The site posed a mixed chemical problem: a binder had to cover aromatic and aliphatic side chains spread over strands, loops and a helix, while accommodating the charged groups among them. The target was Immunity protein 8 from Paenibacillaceae, or possibly one domain of it, and the binder was a nanobody.

Target sequence: MLIHKKEDYILIKPSLKFLGVAFPPDSDDDFWVVLSAEIGEEGSKGVDVFYFNLTTPKRLMYVLQNQKAVFKRGLIIVDKYDYETAKKIIQDIILECKGETWHEVRSNIMKYCMSEYGD

Starting nanobody: EVQLVESGGGLVQPGGSLRLSCAASGFNISDNYIIGWVRRAPGKGEELVAYILPEFFYTWYADSVKGRFTISADISKNTAYLQMNSLRVEDTAVYYCARGHFYFVYRSKFDYWGQGTLVTVSS

The two are predicted to dock like this:
Amino acid sequence: MLIHKKEDYILIKPSLKFLGVAFPPDSDDDFWVVLSAEIGEEGSKGVDVFYFNLTTPKRLMYVLQNQKAVFKRGLIIVDKYDYETAKKIIQDIILECKGETWHEVRSNIMKYCMSEYGD
Amino acid sequence: EVQLVESGGGLVQPGGSLRLSCAASGFNISDNYIIGWVRRAPGKGEELVAYILPEFFYTWYADSVKGRFTISADISKNTAYLQMNSLRVEDTAVYYCARGHFYFVYRSKFDYWGQGTLVTVSS
Repeated sequence: MLIHKKEDYILIKPSLKFLGVAFPPDSDDDFWVVLSAEIGEEGSKGVDVFYFNLTTPKRLMYVLQNQKAVFKRGLIIVDKYDYETAKKIIQDIILECKGETWHEVRSNIMKYCMSEYGD
Repeated sequence: EVQLVESGGGLVQPGGSLRLSCAASGFNISDNYIIGWVRRAPGKGEELVAYILPEFFYTWYADSVKGRFTISADISKNTAYLQMNSLRVEDTAVYYCARGHFYFVYRSKFDYWGQGTLVTVSS
């Protein structure tokens, strides 16, 4: 009865507060850029910074001419550069990253990307 | 110790070519870094001319040099290059090689700079 109340937590929900790119690509279908995602608790001002790689099949094919494989955490492959599409994709990914503490939420997000400190 | 050493500057006539080199030490240019070329003309601000992401062979160019300049890297020599063709008088500047960390490029500035190499384009 009351013993089970400790397992009835309100989960912390991550929210994408800002998504930035330093140098938007010149070409819609041939690029490799990093997206800087500021993600924090829904309803709070604080954020942690996370990094996603965004690229296209054309760029990947060119890279693979020079190496046998590509390994990157947080790799998003799109057919063309579109900021709003990238934003939506990242929002959808982090919807699955709820947790009981911010530390747990952060750990879940990092299954899909790199943090500012790479942990 | 991180160091960037530029070379290859000089005097050239309009329409000529120069190749700048940026020899890096204290880090591997392929390890999540970008290498940029920034120029500063007398009495003017800084202009990022080009950068390369050597790990994924991605290059970027400012509109002012697109089609004339080519940035490249030789990972085995830990060196970046700027091939400058069809040079114009307005390309006269001190050219600096600079390093930035790829993951922090949105929020970070270039953190290590070379001493610069002078390029003079005149008749």

All structures and binding outcomes were computed rather than measured. Each variant of the nanobody was compared with the template, the best design up to that point. Numbering ran sequentially along each chain, not by an antibody scheme.

## Variant 1

Asparagine 32 to tryptophan, phenylalanine 104 to tyrosine and tyrosine 106 to histidine were combined. The old residues had, respectively, hydrogen-bonded to target Lys72, grazed target Tyr51, and covered target Phe18, Gly20 and Val21. According to the prediction, the edits made the binder worse at holding the target. No reliable pose emerged, so contacts could not explain why.

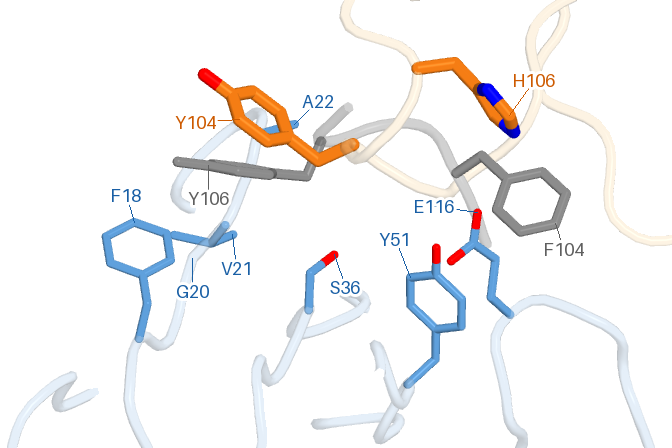
Phenylalanine 104 to tyrosine and tyrosine 106 to histidine, overlaid on the template pose, with old side chains gray, new ones orange and target residues, including Phe18 and Tyr51, blue. These views use one predicted model apiece and draw its polar contacts as dashes; the discussion ignores those that don't recur across predictions.

## Variant 2

Phenylalanine 56 to tyrosine altered a ring lying against target Trp32, Val63 and Lys72. The edit was likely a wash for predicted binding and was dropped. Tyrosine hydrogen-bonded to target Lys72 and, through the backbone, Arg59, but binder Glu55 lost its salt bridge to that lysine, perhaps cancelling the gain.

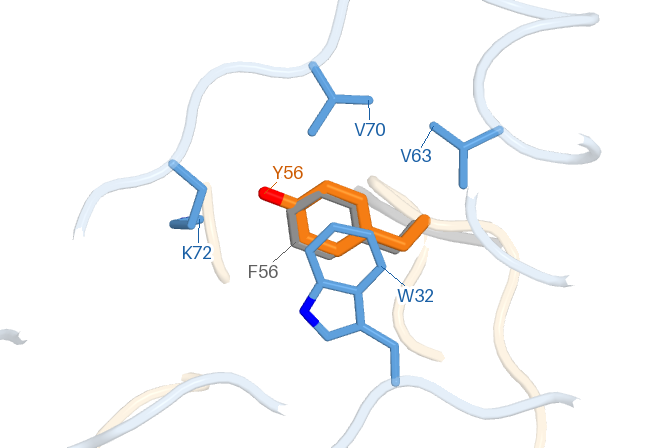
Phenylalanine 56 to tyrosine, with target Trp32, Val63 and Lys72.

## Variant 3

Tyrosine 58 to glutamine replaced a ring resting on target Phe31. The takeaway was that predicted binding improved, and this variant became the template. Glutamine lay against target Trp32 and hydrogen-bonded to its backbone and to target Arg59. These bonds probably outweighed a lost salt bridge between binder Arg107 and target Glu38.

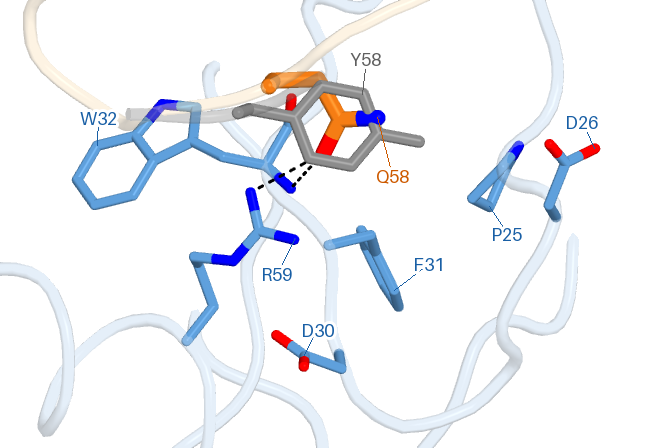
Tyrosine 58 to glutamine, with target Phe31, Trp32 and Arg59.

## Variant 4

The edits were phenylalanine 56 to arginine, phenylalanine 57 to leucine and arginine 107 to tyrosine. The two rings had covered target Trp32, Tyr62, Val63, Asn66 and Lys72, while the arginine brushed target Val49 and Glu116. The prediction had this binder holding the target far less well, without a dependable pose. Placing a positive charge near target Lys72 may have contributed.

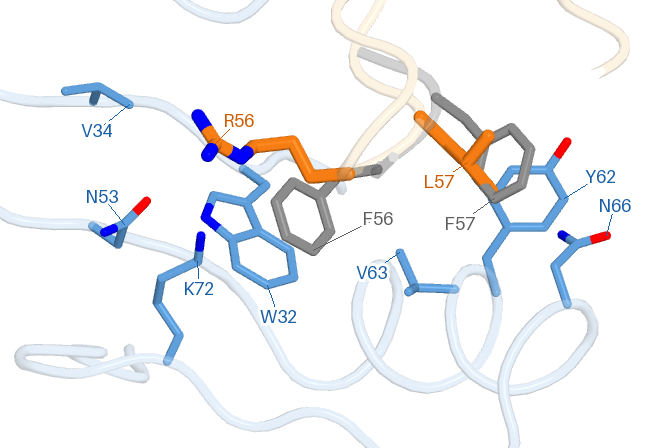
Phenylalanine 56 to arginine and phenylalanine 57 to leucine, with target Trp32, Tyr62 and Lys72.

## Variant 5

Glycine 100 to valine accompanied phenylalanine 102 to alanine. The glycine had made no stable target contact, and the ring had rested on target Val34. The pair was a likely improvement in modelled binding and entered the template. Valine made no stable contact either, and alanine only grazed target Val34, but binder Tyr103, Phe104 and Tyr106 gained packing. The CDR3 loop may have settled better, though neither edit was tested alone.

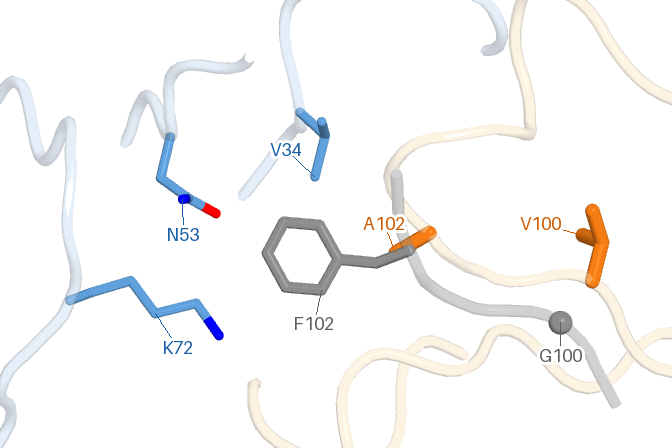
Phenylalanine 102 to alanine and glycine 100 to valine, with target Val34, Asn53 and Lys72.

## Variant 6

Valine 105 to leucine lengthened a side chain touching target Ala22 and Phe23. Computed binding held steady, and the template stood. Leucine kept both contacts, suggesting that either aliphatic residue fitted, although binder Tyr103 lost a backbone hydrogen bond to target Tyr51.

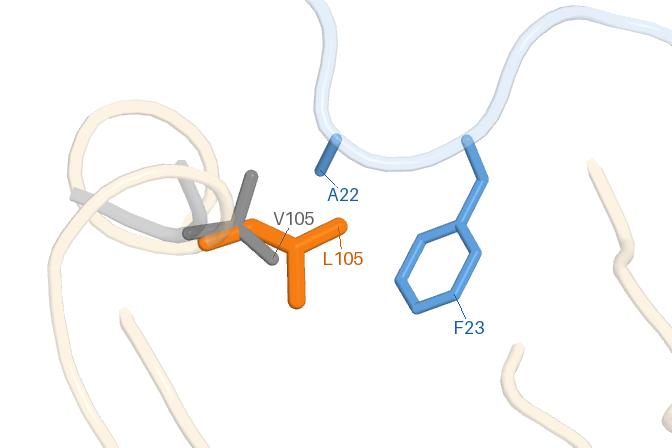
Valine 105 to leucine, with target Ala22 and Phe23.

## Variant 7

This variant joined asparagine 32 to valine, leucine 53 to isoleucine and phenylalanine 57 to histidine. On the target, the asparagine had bonded to Lys72, the leucine had grazed Trp32, and the phenylalanine had engaged Arg59, Tyr62, Val63 and Asn66. According to the prediction, the binder's hold weakened. Histidine and isoleucine kept their predecessors' contacts, but valine lost the hydrogen bond, the pose shifted, and binder Gln58 released target Arg59. Any of these changes could have contributed.

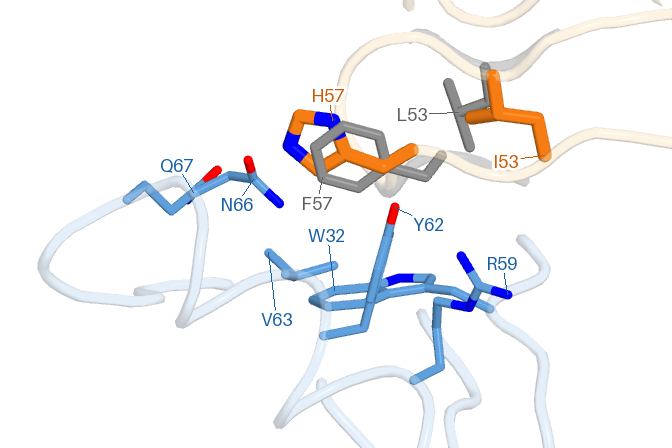
Phenylalanine 57 to histidine and leucine 53 to isoleucine, with target Trp32, Tyr62 and Val63.

## Variant 8

Phenylalanine 104 to leucine removed a ring lying against target Tyr51. The edit was predicted to be a wash and was not kept. Leucine scarcely reached that tyrosine, implying that the ring had offered little net benefit.

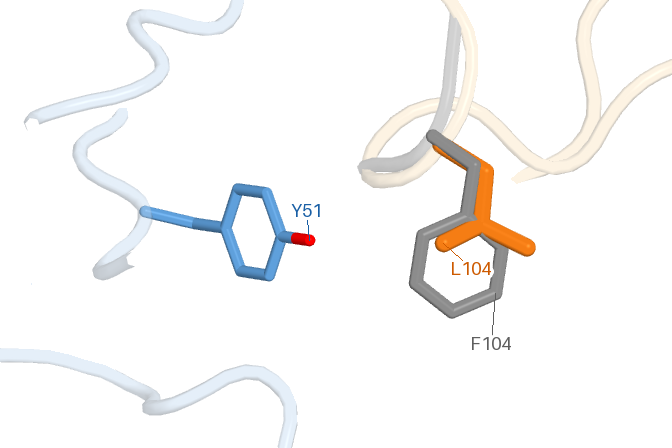
Phenylalanine 104 to leucine, with target Tyr51.

## Variant 9

Phenylalanine 104 to leucine and valine 105 to leucine returned alongside serine 108 to leucine. The phenylalanine had touched target Tyr51 and the valine target Ala22 and Phe23, whereas the serine had no stable partner. The takeaway was improved predicted binding, and all three edits entered the template.

Binder Leu108 met target Phe23, binder Leu105 retained target Ala22, and binder Leu104 lost steady contact. Binder Tyr103 moved its backbone hydrogen bond from target Tyr51 to Ser36. Nonpolar cover from position 108 plausibly helped, but that edit was never isolated.

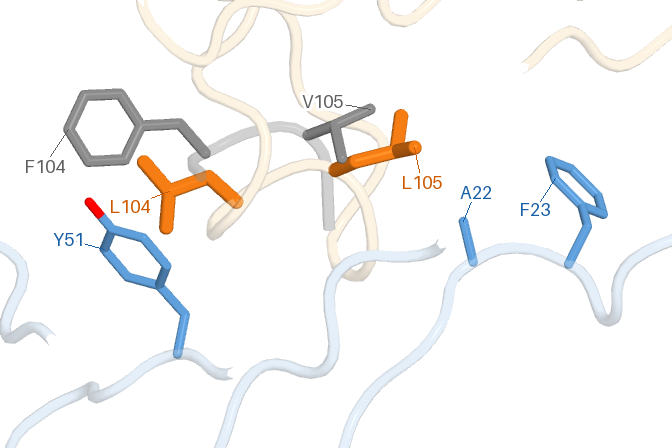
Valine 105 to leucine and phenylalanine 104 to leucine, with target Ala22, Phe23 and Tyr51.

## Variant 10

Leucine 104 to phenylalanine restored the ring at a position now lacking steady target contact. This was likely a setback for modelled binding. The ring reached target Tyr51 and Glu116, but binder Tyr103 lost target Ser36 and Glu116. Since the two residues had performed alike earlier, the cost probably depended on the newly edited surroundings.

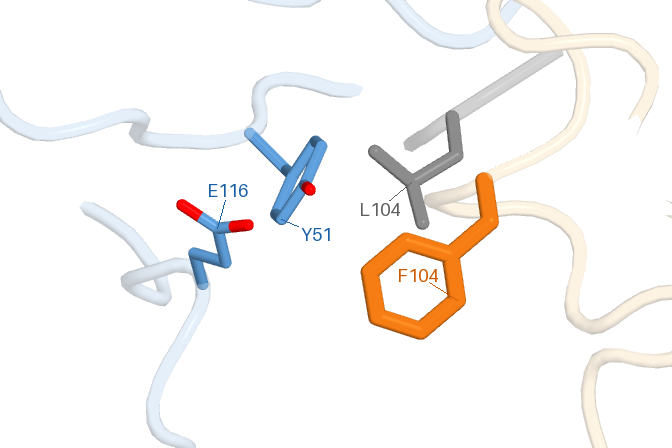
Leucine 104 to phenylalanine, with target Tyr51 and Glu116.

## Variant 11

Tyrosine 103 to threonine shortened a residue that lay against target Tyr51 and Glu116 and made a backbone hydrogen bond to target Ser36. Predicted binding deteriorated. Of those partners, threonine lost only Glu116, while binder Ala102 and Arg107 parted from target Val34 and Glu38, respectively. The larger ring may have both extended the interface and braced the loop.

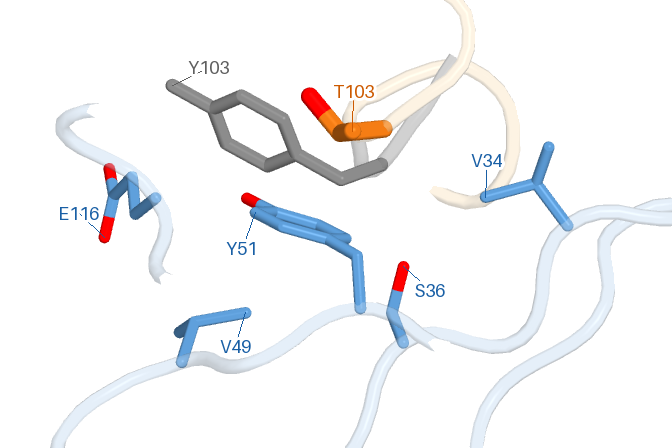
Tyrosine 103 to threonine, with target Ser36, Tyr51 and Glu116.

## Variant 12

Glutamine 58 to valine replaced a residue that touched target Phe31 and Trp32 and hydrogen-bonded to target Arg59 and the Trp32 backbone. According to the prediction, the edit made the binder much worse at holding the target. Valine retained only packing against target Trp32, and some CDR3 contacts also lapsed. Its short, nonpolar side chain could not replace the amide's hydrogen bonds, the probable cause.

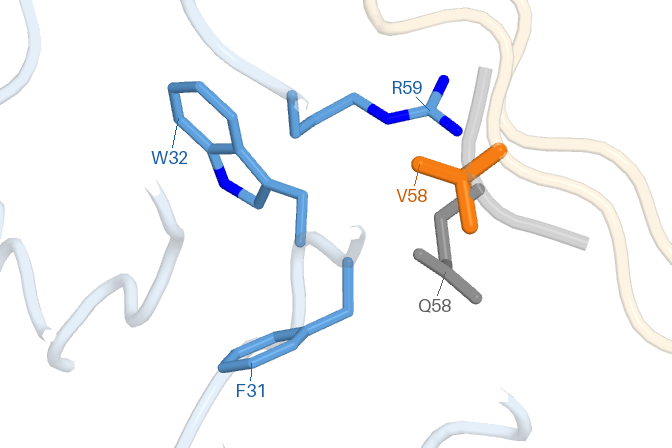
Glutamine 58 to valine, with target Phe31, Trp32 and Arg59.

## Variant 13

The edits were leucine 53 to glutamine, histidine 101 to tyrosine and leucine 104 to tyrosine. The first position had brushed target Trp32 and Val34, the second had rested on target Tyr51, and the third had no steady partner. The set was predicted to be a large setback. Binder Tyr104 met target Tyr51 and bonded to the target Glu116 backbone, but binder positions 101, 102, 103 and 105 lost contacts. The bulkier residues may have unseated the loop.

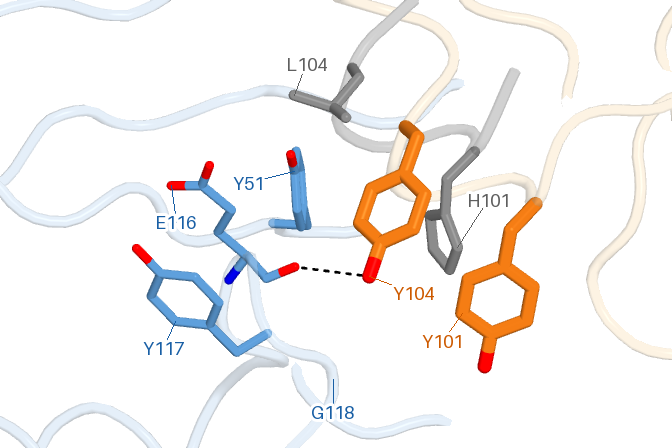
Leucine 104 to tyrosine and histidine 101 to tyrosine, with target Tyr51 and Glu116.

## Variant 14

Phenylalanine 56 to asparagine was paired with glutamine 58 to asparagine. Between them, the old residues had engaged target Phe31, Trp32, Arg59, Val63 and Lys72. The takeaway was a sharp deterioration in computed binding. Both asparagines still touched target Trp32, but binder Asn56 lost target Val63 and Lys72, and binder Asn58 lost target Phe31 and Arg59. Shorter reach was a plausible cause, though the edits were not separated.

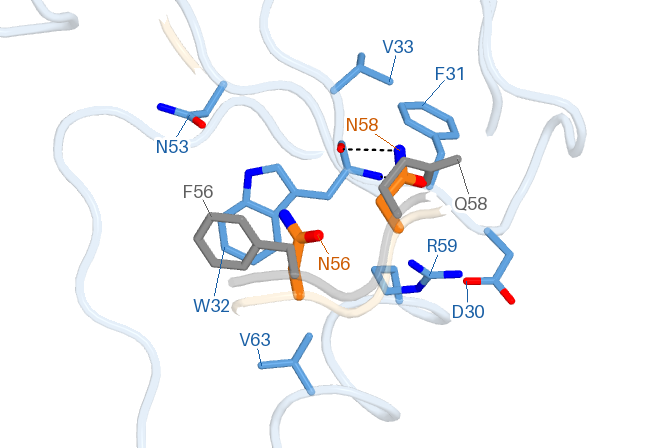
Phenylalanine 56 to asparagine and glutamine 58 to asparagine, with target Phe31, Trp32, Arg59 and Val63.

## Variant 15

Tyrosine 106 to valine removed a residue covering target Phe18, Gly20, Val21 and Ser36 and hydrogen-bonding to target Glu38. In the prediction, the binder held the target less well. Valine touched only target Ala22 and Ser36, suggesting that this patch favored a long ring with a polar tip.

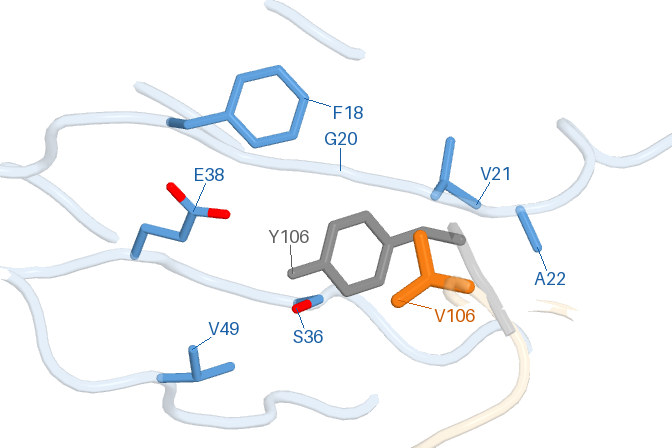
Tyrosine 106 to valine, with target Phe18, Ala22, Ser36 and Glu38.

## Variant 16

Glutamine 58 to isoleucine came with tyrosine 106 to lysine. The glutamine had engaged target Phe31, Trp32 and Arg59, and the tyrosine the patch around target Phe18 and Glu38. The pair was likely a major setback for predicted binding. No trustworthy pose was obtained, so disruption of both anchors remained an inference.

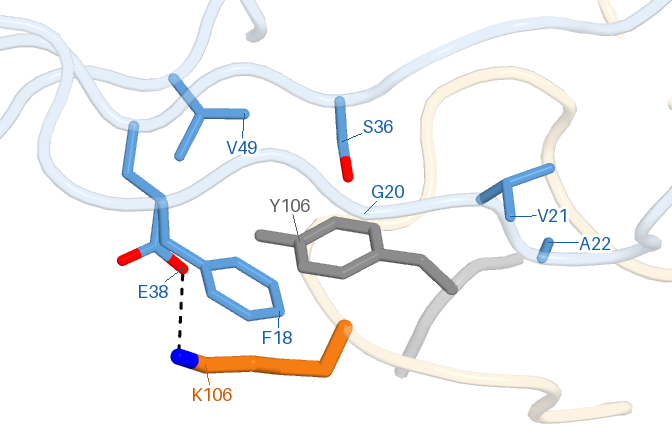
Tyrosine 106 to lysine, with target Phe18, Ser36 and Glu38.

## Variant 17

Phenylalanine 57 to tryptophan, alanine 102 to valine and tyrosine 106 to tryptophan each added bulk. On the target, the old residues had met the helix around Tyr62, Val34, and the patch around Phe18 and Glu38, respectively. Modelled binding deteriorated greatly. Binder Trp57 and Val102 kept the earlier contacts, while binder Trp106 gained target Ala22 and a hydrogen bond to target Ser36 but lost target Gly20, Val21 and Glu38. The contacts did not fully explain so large a drop.

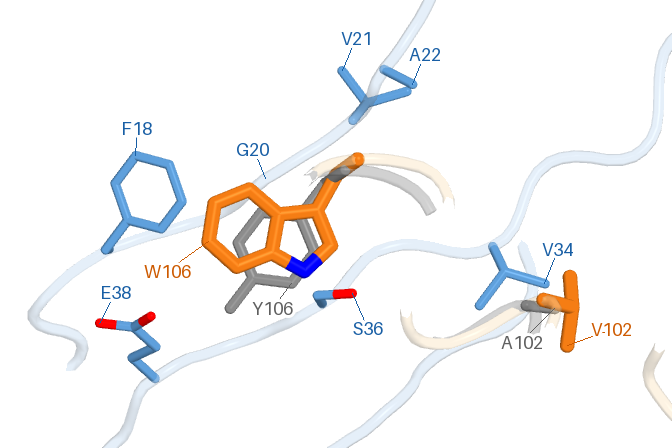
Tyrosine 106 to tryptophan and alanine 102 to valine, with target Phe18, Val34, Ser36 and Glu38.

## The resulting design

Variant 9 was the best overall, with a confidently modelled interface and far better predicted binding than the start. It carried tyrosine 58 to glutamine, glycine 100 to valine, phenylalanine 102 to alanine, and leucines at 104, 105 and 108.

Final sequence: EVQLVESGGGLVQPGGSLRLSCAASGFNISDNYIIGWVRRAPGKGEELVAYILPEFFQTWYADSVKGRFTISADISKNTAYLQMNSLRVEDTAVYYCARVHAYLLYRLKFDYWGQGTLVTVSS

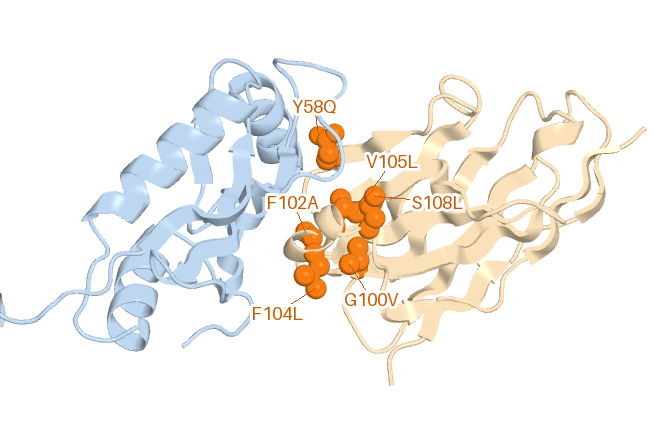
The final complex, with the target pale blue, the binder pale orange and side chains differing from the start as orange spheres.

In the binder's CDR2, the predictions favored glutamine at 58, whose amide could bridge target Arg59 and the Trp32 backbone. They also favored aromatic rings at 56 and 57 against target Trp32 and the helix, though that evidence came mostly from combined edits.

In CDR3, they favored tyrosine at 103 against target Tyr51 and Glu116, and tyrosine at 106 spanning target Phe18 and Glu38. Valine 100 with a small alanine 102, and the three leucines, were supported as groups, with binder Leu108 joining binder Leu48, Tyr51 and Trp60 around target Phe23.

The predictions argued against aliphatic residues at binder position 58, small replacements at 103 or 106, and an aromatic ring at 104 once the nearby leucines were present. New contacts there came with the loss of neighboring ones, so the loop was best judged as a whole.